Substitutions in a minibinder against Protein RSI-1

A phenylalanine, set in a helix among several lysines, is the most distinctive residue of this site on Protein RSI-1, a protein of flowering plants (Magnoliopsida). The binder is a helical design of 94 residues. Structures and outcomes alike are computed rather than measured, with each substitution's effect inferred from a predicted interface.

Target sequence: MVLTYLVIAQSLKGYKKLRPRDCKPKCTYRCSATSHKKPCMFFCQKCCAKCLCVPKGVYGNKQACACYNNWKTKEGKPKCP

Starting binder: NLSKLIIAEQKLLIKKMKYYKYLIKKAKGNKAKRKIYKKKLKFAKTQFNHLQEMLAYVLAEEGGQGQGQEEEADEEVAELLAALEAAEAAADDD

Here is the predicted structure of the unmutated complex.
């Protein structure tokens, strides 16, 4: 059975309280310099939703957000842009 | 599992985008049909992007344990976004 967009959107209403208010605009700026904007936006928003913090600037400065800075892949590479 | 449902719907939306691109190409010389299909293509892209934003929040809630399941979902999202970029690149061709 194929779920329609509307059914999925109704299920997502419960996640409104989990969305940090500032993540989208902060991540939009942070990802403004990369050619890979869609992956950058996804991982930035995922990390911001957990950490409630996005480092200032379009790169670096991750020490300002410890949770954001410390999230690594299994290979030890940074997960958060 | 809500994240799996979202990803499944996004995969269907990519298939719709590819189909509308095919219809646009096949309607070469018919401005009215191409306009209709381009509008449908834009709507599918909008739905995909909305689900992508929600998926980031859903996976943040589901993840954070450092389990292999989280890494698998992140890889699947990366593949999904690569497929979308390929589909969007083809959309610039008439």
């Amino acid at each position: 059975m194929v779920l329609t967009y509307l059914v999925i959107a109704q299920s997502l209403k419960g996640y409104k309280k989990l969305r940090p208010r500032d993540c989208k605009p902060k991540c939009t700026y942070r990802c403004s310099a990369t050619s890979h904007k869609k992956p950058c936006m996804f991982f930035c928003q995922k990390c911001c939703a957990k950490c409630l913090c996005v480092p200032k600037g379009v790169y670096g400065n991750k020490q300002a957000c410890a949770c954001y800075n410390n999230w690594k892949t299994k290979e030890g590479k940074p997960k958060c842009p | 599992n809500l994240s799996k449902l979202i990803i499944a719907e996004q995969k269907l939306l990519i298939k719709k985008m590819k189909y509308y691109k095919y219809l646009i190409k096949k309607a070469k010389g018919n401005k009215a049909k191409r306009k209709i299909y381009k509008k449908k293509l834009k709507f599918a892209k909008t739905q995909f992007n909305h689900l992508q934003e929600m998926l980031a929040y859903v996976l943040a809630e589901e993840g954070g344990q450092g389990q292999g399941q989280e890494e698998e979902a992140d890889e699947e999202v990366a593949e999904l976004l690569a497929a979308l970029e390929a589909a969007e690149a083809a959309a610039d061709d008439d």

The phenylalanine is target F42. In the starting model, binder helices 2 and 3 lie against it and its neighbours, while helix 1 touches the target's N-terminal segment. Each variant is built on and compared with the parent, the best design up to that point.

Variant 1. E53G, L59F and L81S together rank worse, and the parent is kept. In the parent, binder E53 forms salt bridges with target R19 and K24, L59 packs against target F42 and K46, and L81 against target K38 and P39. The variant has no reliable pose. Removing a charge, enlarging one leucine and making another small and polar could each be costly, but their effects cannot be separated.

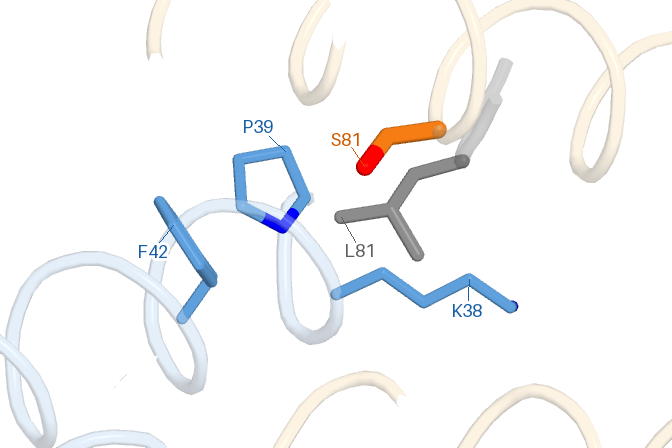
L81S beside target K38, P39 and F42, with the old side chain gray, the new one orange and target residues blue. Dashes in these pictures mark polar contacts in a single prediction; the discussion ignores those that don't recur across predictions.

Variant 2. E85D leaves the ranking about level and is not adopted. Binder E85, in helix 3, has no consistent target contact, whereas the shorter aspartate pairs with target K38. Elsewhere, binder Y57 loses its packing on target R19. The added salt bridge brings no evident net benefit.

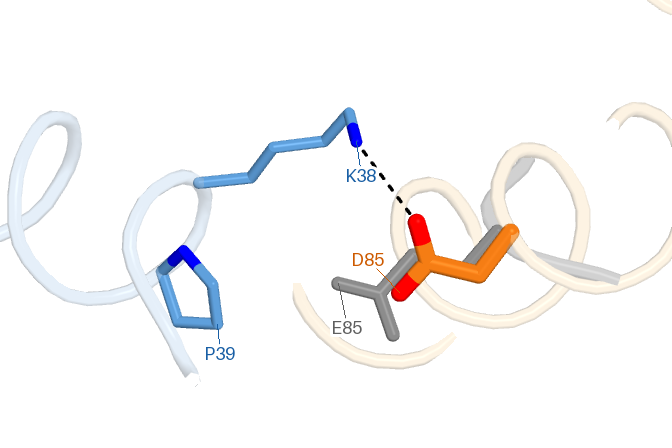
E85D with target K38 and P39.

Variant 3. With Y57Q the design ranks much as before, so the parent stands. The tyrosine, in helix 2, packs against target R19, P20 and A49 and hydrogen-bonds to target Q45. Glutamine instead bonds to the backbone of target L18, while binder Q52 gains contact with target F42 and binder E71 with target T73. The ring appears dispensable, perhaps because these contacts compensate.

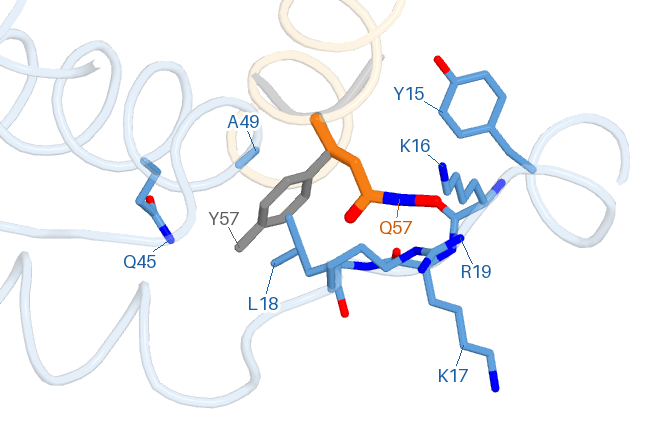
Y57Q with target Y15, K16, K17, L18, R19, Q45 and A49.

Variant 4. N49D ranks better and becomes the parent. The asparagine in helix 2 has no stable contact, but aspartate, similar in size and negatively charged, forms a salt bridge with target K38. Binder E88 gives up its own bridge to that lysine, and binder L5 leaves target L3. Helix 2 may be the more favorable place from which to pair with K38.

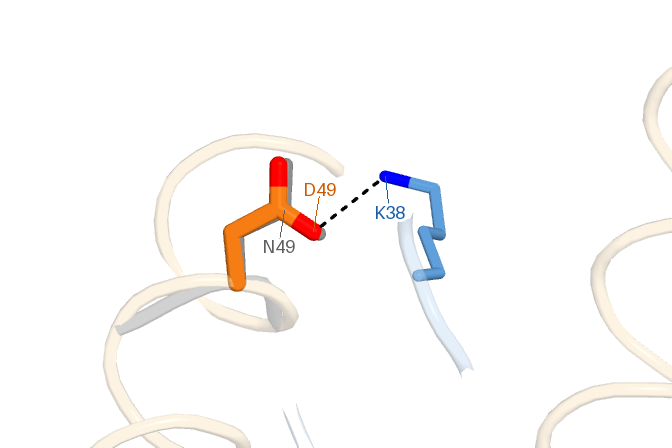
N49D near target K38, with the old binder superimposed on the new pose.

Variant 5. D74Q ranks far worse and is discarded. Binder D74, in helix 3, packs against target F43 and forms salt bridges with both target K46 and K79. With glutamine, no dependable pose is predicted. A longer, neutral side chain cannot offset the charge of two adjacent lysines, which probably explains the size of the loss.

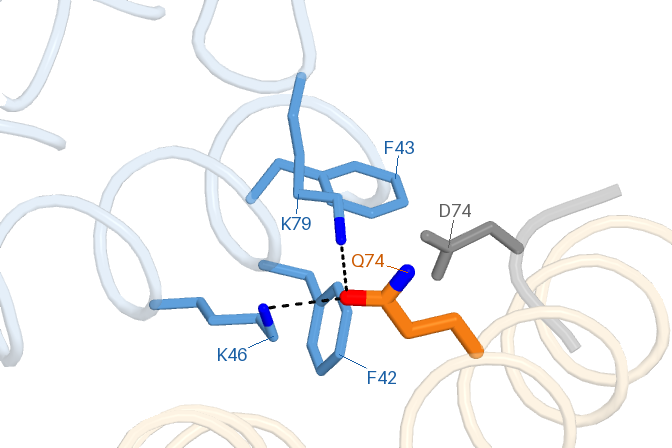
D74Q with target F42, F43, K46 and K79.

Variant 6. A82Y gives a better ranking and is carried forward. Alanine at this helix 3 position makes no lasting contact, whereas tyrosine packs against target H36 and P39, whose rings are good partners for an aromatic side chain. Binder L59 and D74 also gain packing on target K46, and binder E71 a hydrogen bond to the backbone of target K74, although the D49 salt bridge lapses. The extra covered surface is a likely source of the gain.

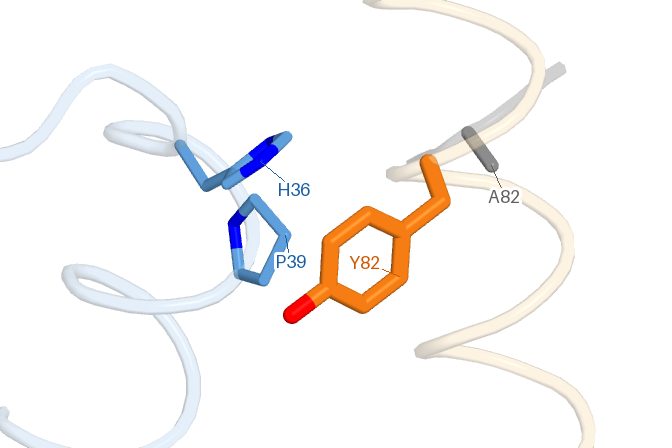
A82Y near target H36 and P39, with the old binder superimposed on the new pose.

Variant 7. After L81A the design ranks far worse, and the leucine stays. In this parent, binder L81 rests against target K38, P39 and F42, and the alanine variant cannot be placed with confidence. A methyl group is presumably too small to fill the nonpolar space among the lysine's carbon chain and the two rings.

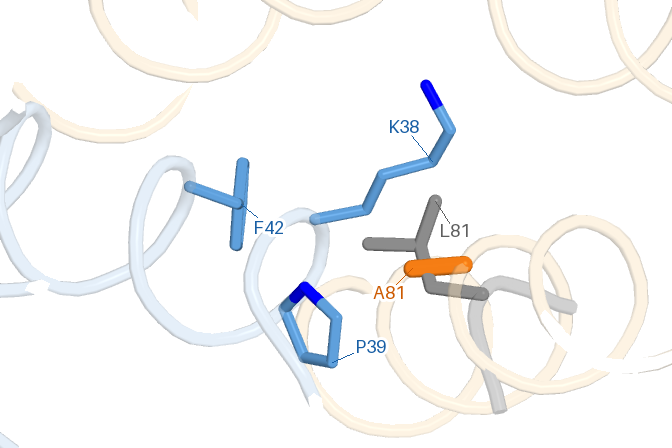
L81A with target K38, P39 and F42.

Variant 8. The combination of V58A, E85D and E88Q ranks far worse and is dropped. Binder V58 packs against target Y15, and binder E88 only grazes target K38. Binder E85 now hydrogen-bonds to target H36 and the backbone of K37 and K38, and packs against H36, K38 and P39. The variant's pose is uncertain. E85D was neutral before E85 had these contacts, so none of the substitutions can be either blamed or cleared.

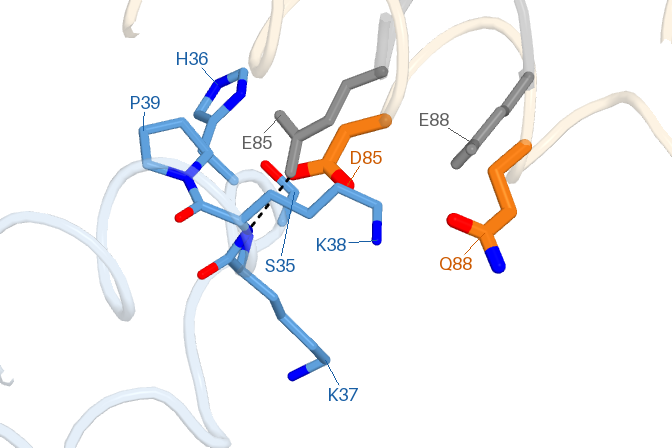
E85D and E88Q with target S35, H36, K37, K38 and P39.

Variant 9. F48L ranks far worse, leaving the parent in place. Binder F48, in helix 2, has no persistent target contact in this parent, yet the leucine variant yields no trustworthy pose. The contacts do not explain this, though the ring might support the binder's own fold.

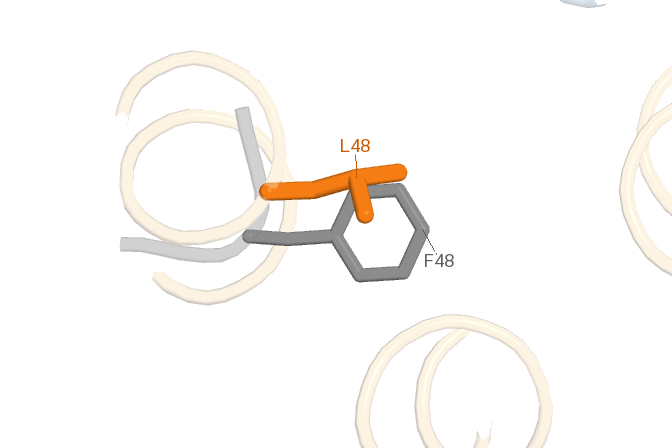
F48L, with no target residue near enough to be drawn.

Variant 10. Introducing R34Q, L81A and E85D gives a far worse ranking, and none is retained. Binder R34, in helix 2, has no regular target contact, while L81 and E85 together cover the target from H36 to P39 and at F42. No convincing pose remains. L81A alone has a similar effect on this parent, so the lost leucine packing is a sufficient explanation.

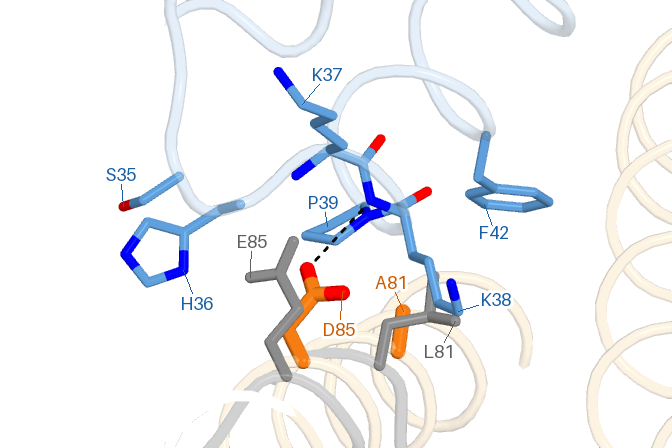
E85D and L81A with target S35, H36, K37, K38, P39 and F42.

Variant 11. Q52L, E61H and G68E together rank better, and all enter the parent. In helix 2, leucine packs against target F42, which the glutamine only brushed. Binder E61 lay against target Y15 and L18, whereas histidine packs on target A49 and hydrogen-bonds to its backbone. In helix 3, glutamate forms a salt bridge with target K74 where glycine had no steady partner. Binder D49 regains its bridge to target K38 and binder A60 meets target A49, while binder E85 loses its contacts with K38. Each substitution is chemically plausible, but the gain belongs to the set.

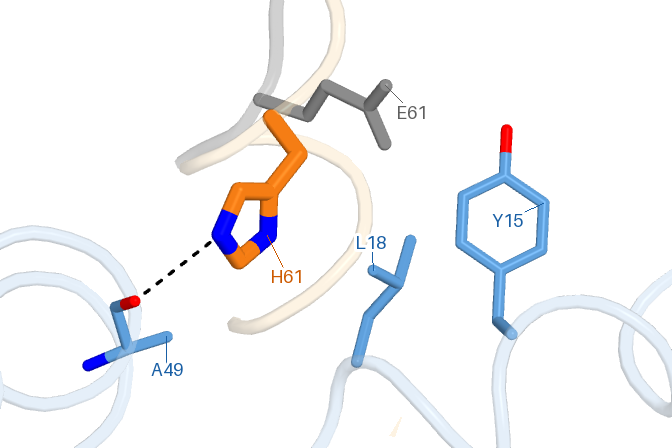
E61H with target Y15, L18 and A49.

Variant 12. I6L also ranks better and is adopted. The isoleucine in helix 1 packs against target I8, but leucine keeps no consistent contact. Binder L2, L5 and E9 lose their packing on target L12, I8 and T4, respectively, while binder E85 recovers its hydrogen bond to the backbone of target K38. The contacts give no clear reason for the gain, but they suggest that helix 1 need not hold the target's N-terminal segment.

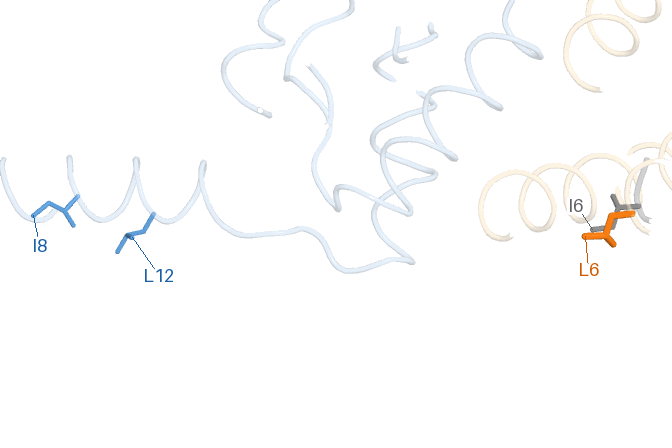
I6L with target I8 and L12.

Variant 13. L12E, R34Q and E85D make little difference to the ranking and are not kept. Binder positions 12 and 34 lack stable target contacts before and after. Aspartate at 85 retains the hydrogen bonds to the backbone of target K37 and K38 and the packing on K38, but trades contacts with target H36 and P39 for a salt bridge to K38. Either acid appears acceptable in this parent.

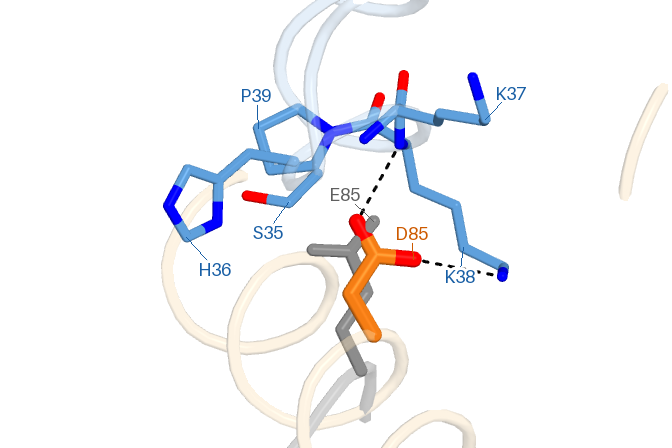
E85D with target S35, H36, K37, K38 and P39.

Variant 14. With E53S, L81F and E85W, the design ranks far worse, and the parent is unchanged. Binder E53 pairs with target K24, L81 packs against target K38, P39 and F42, and E85 hydrogen-bonds along target H36 to K38. The variant has no well-defined pose. Losing two acids or crowding two large rings near target P39 could be responsible, but no substitution is isolated.

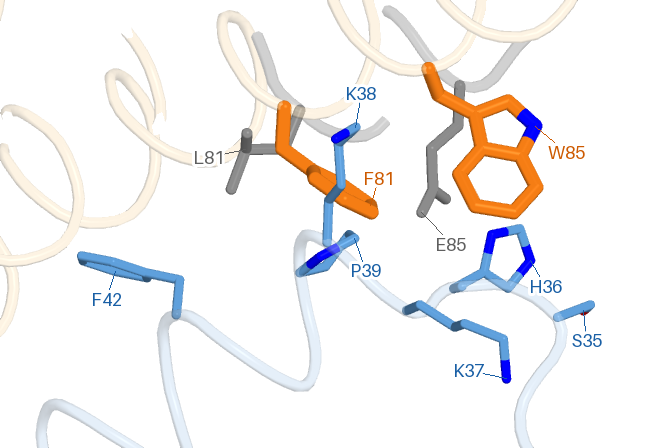
E85W and L81F near target S35, H36, K37, K38, P39 and F42, with the variant superimposed on the earlier design's pose.

Variant 15. E71D ranks about the same as the parent, which is retained. Both acids at this helix 3 position pack against target T73, hydrogen-bond to the backbone of target K74 and lie near the like charge of target E75. Aspartate gives up packing on K74 and adds a salt bridge to target K79. Binder Q67 gains contacts with target K72 and K74, while binder E70 loses packing on target K46. These exchanges appear to cancel.

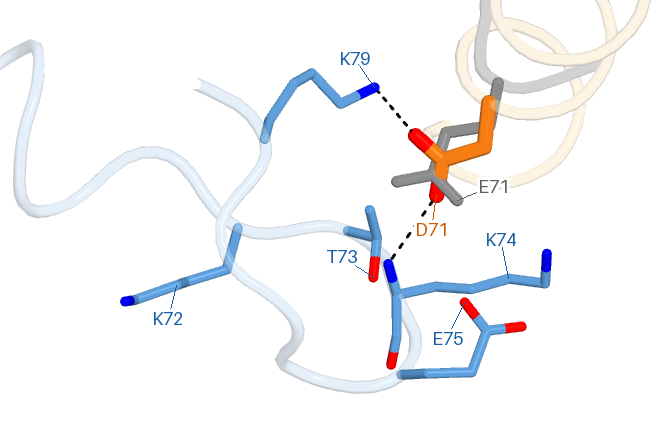
E71D with target K72, T73, K74, E75 and K79.

Variant 16. A56I, E68Y and D74I rank far worse as a group and are set aside. Binder A56 fits against target F42, Q45 and K46, binder E68 now has only marginal contact with target K74, and binder D74 bridges target K46 and K79. The variant's placement is unreliable. Loss of the D74 charge is a likely contributor, given D74Q, although isoleucine at 56 may also be too bulky.

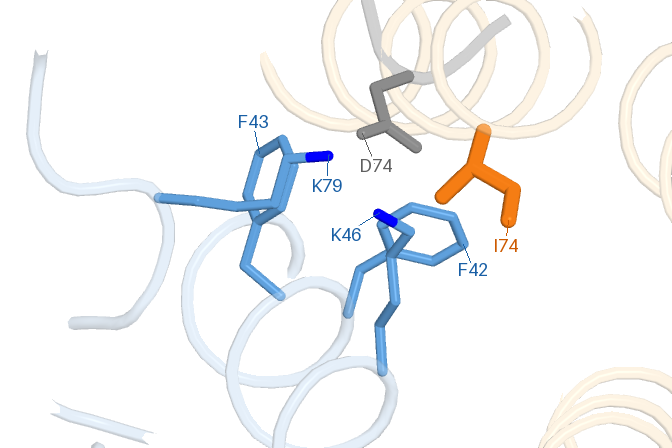
D74I with target F42, F43, K46 and K79.

Variant 17. A87I leaves the ranking essentially unchanged and is not taken up. Neither side chain at this helix 3 position makes a sustained target contact, so the added bulk probably covers nothing useful. Binder E85 loses its hydrogen bonds to the backbone of target K37 and K38 without evident cost.

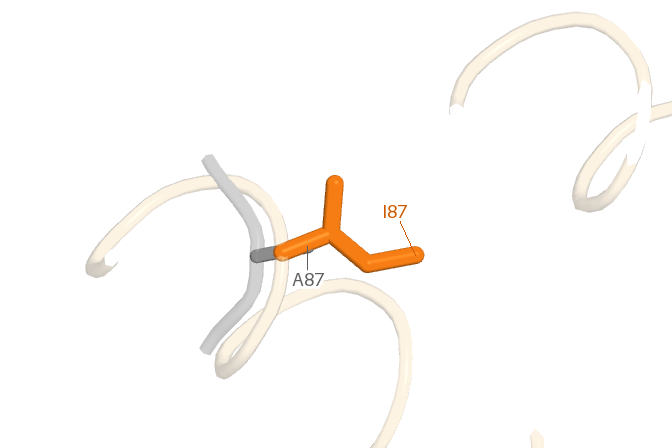
A87I, with no target residue near enough to be drawn.

The best design is variant 12, carrying I6L, N49D, Q52L, E61H, G68E and A82Y. It ranks far better than the starting binder and has a confidently predicted interface.

Final binder: NLSKLLIAEQKLLIKKMKYYKYLIKKAKGNKAKRKIYKKKLKFAKTQFDHLLEMLAYVLAHEGGQGQEQEEEADEEVAELLYALEAAEAAADDD

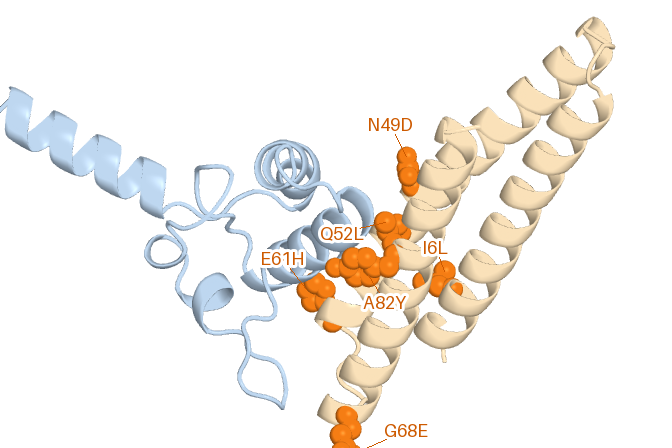
The final complex, with the target pale blue, the binder pale orange and side chains that differ from the start shown as orange spheres.

The predictions favor an interface carried by binder helices 2 and 3, with a nonpolar centre and acids around it. Binder A56, L59, V77, A78 and L81 cover target F42 and F43, and an aromatic side chain at 82 extends the packing to target H36 and P39. The clearest requirements are leucine rather than alanine at 81, an aspartate at 74 between target K46 and K79, and phenylalanine rather than leucine at 48, which packs against target K38 in the final model.

At the rim, binder D49, E53 and E70 pair with target K38, K24 and K46, respectively, and binder H61 meets target A49. Either acid is tolerated at binder 71 and, in the final background, at 85. L52 and E68 arrive with H61 but keep no firm contact in the final model, so their individual value is unknown.

The predictions argue against neutralizing D74, shrinking L81 or replacing F48 with leucine. Removing the acid at 53 or adding bulk at 56, 59, 81 or 85 is also suspect, although these changes are tested only in combination. An extra salt bridge does not by itself ensure a better ranking, and helix 1 contacts with the target appear unnecessary.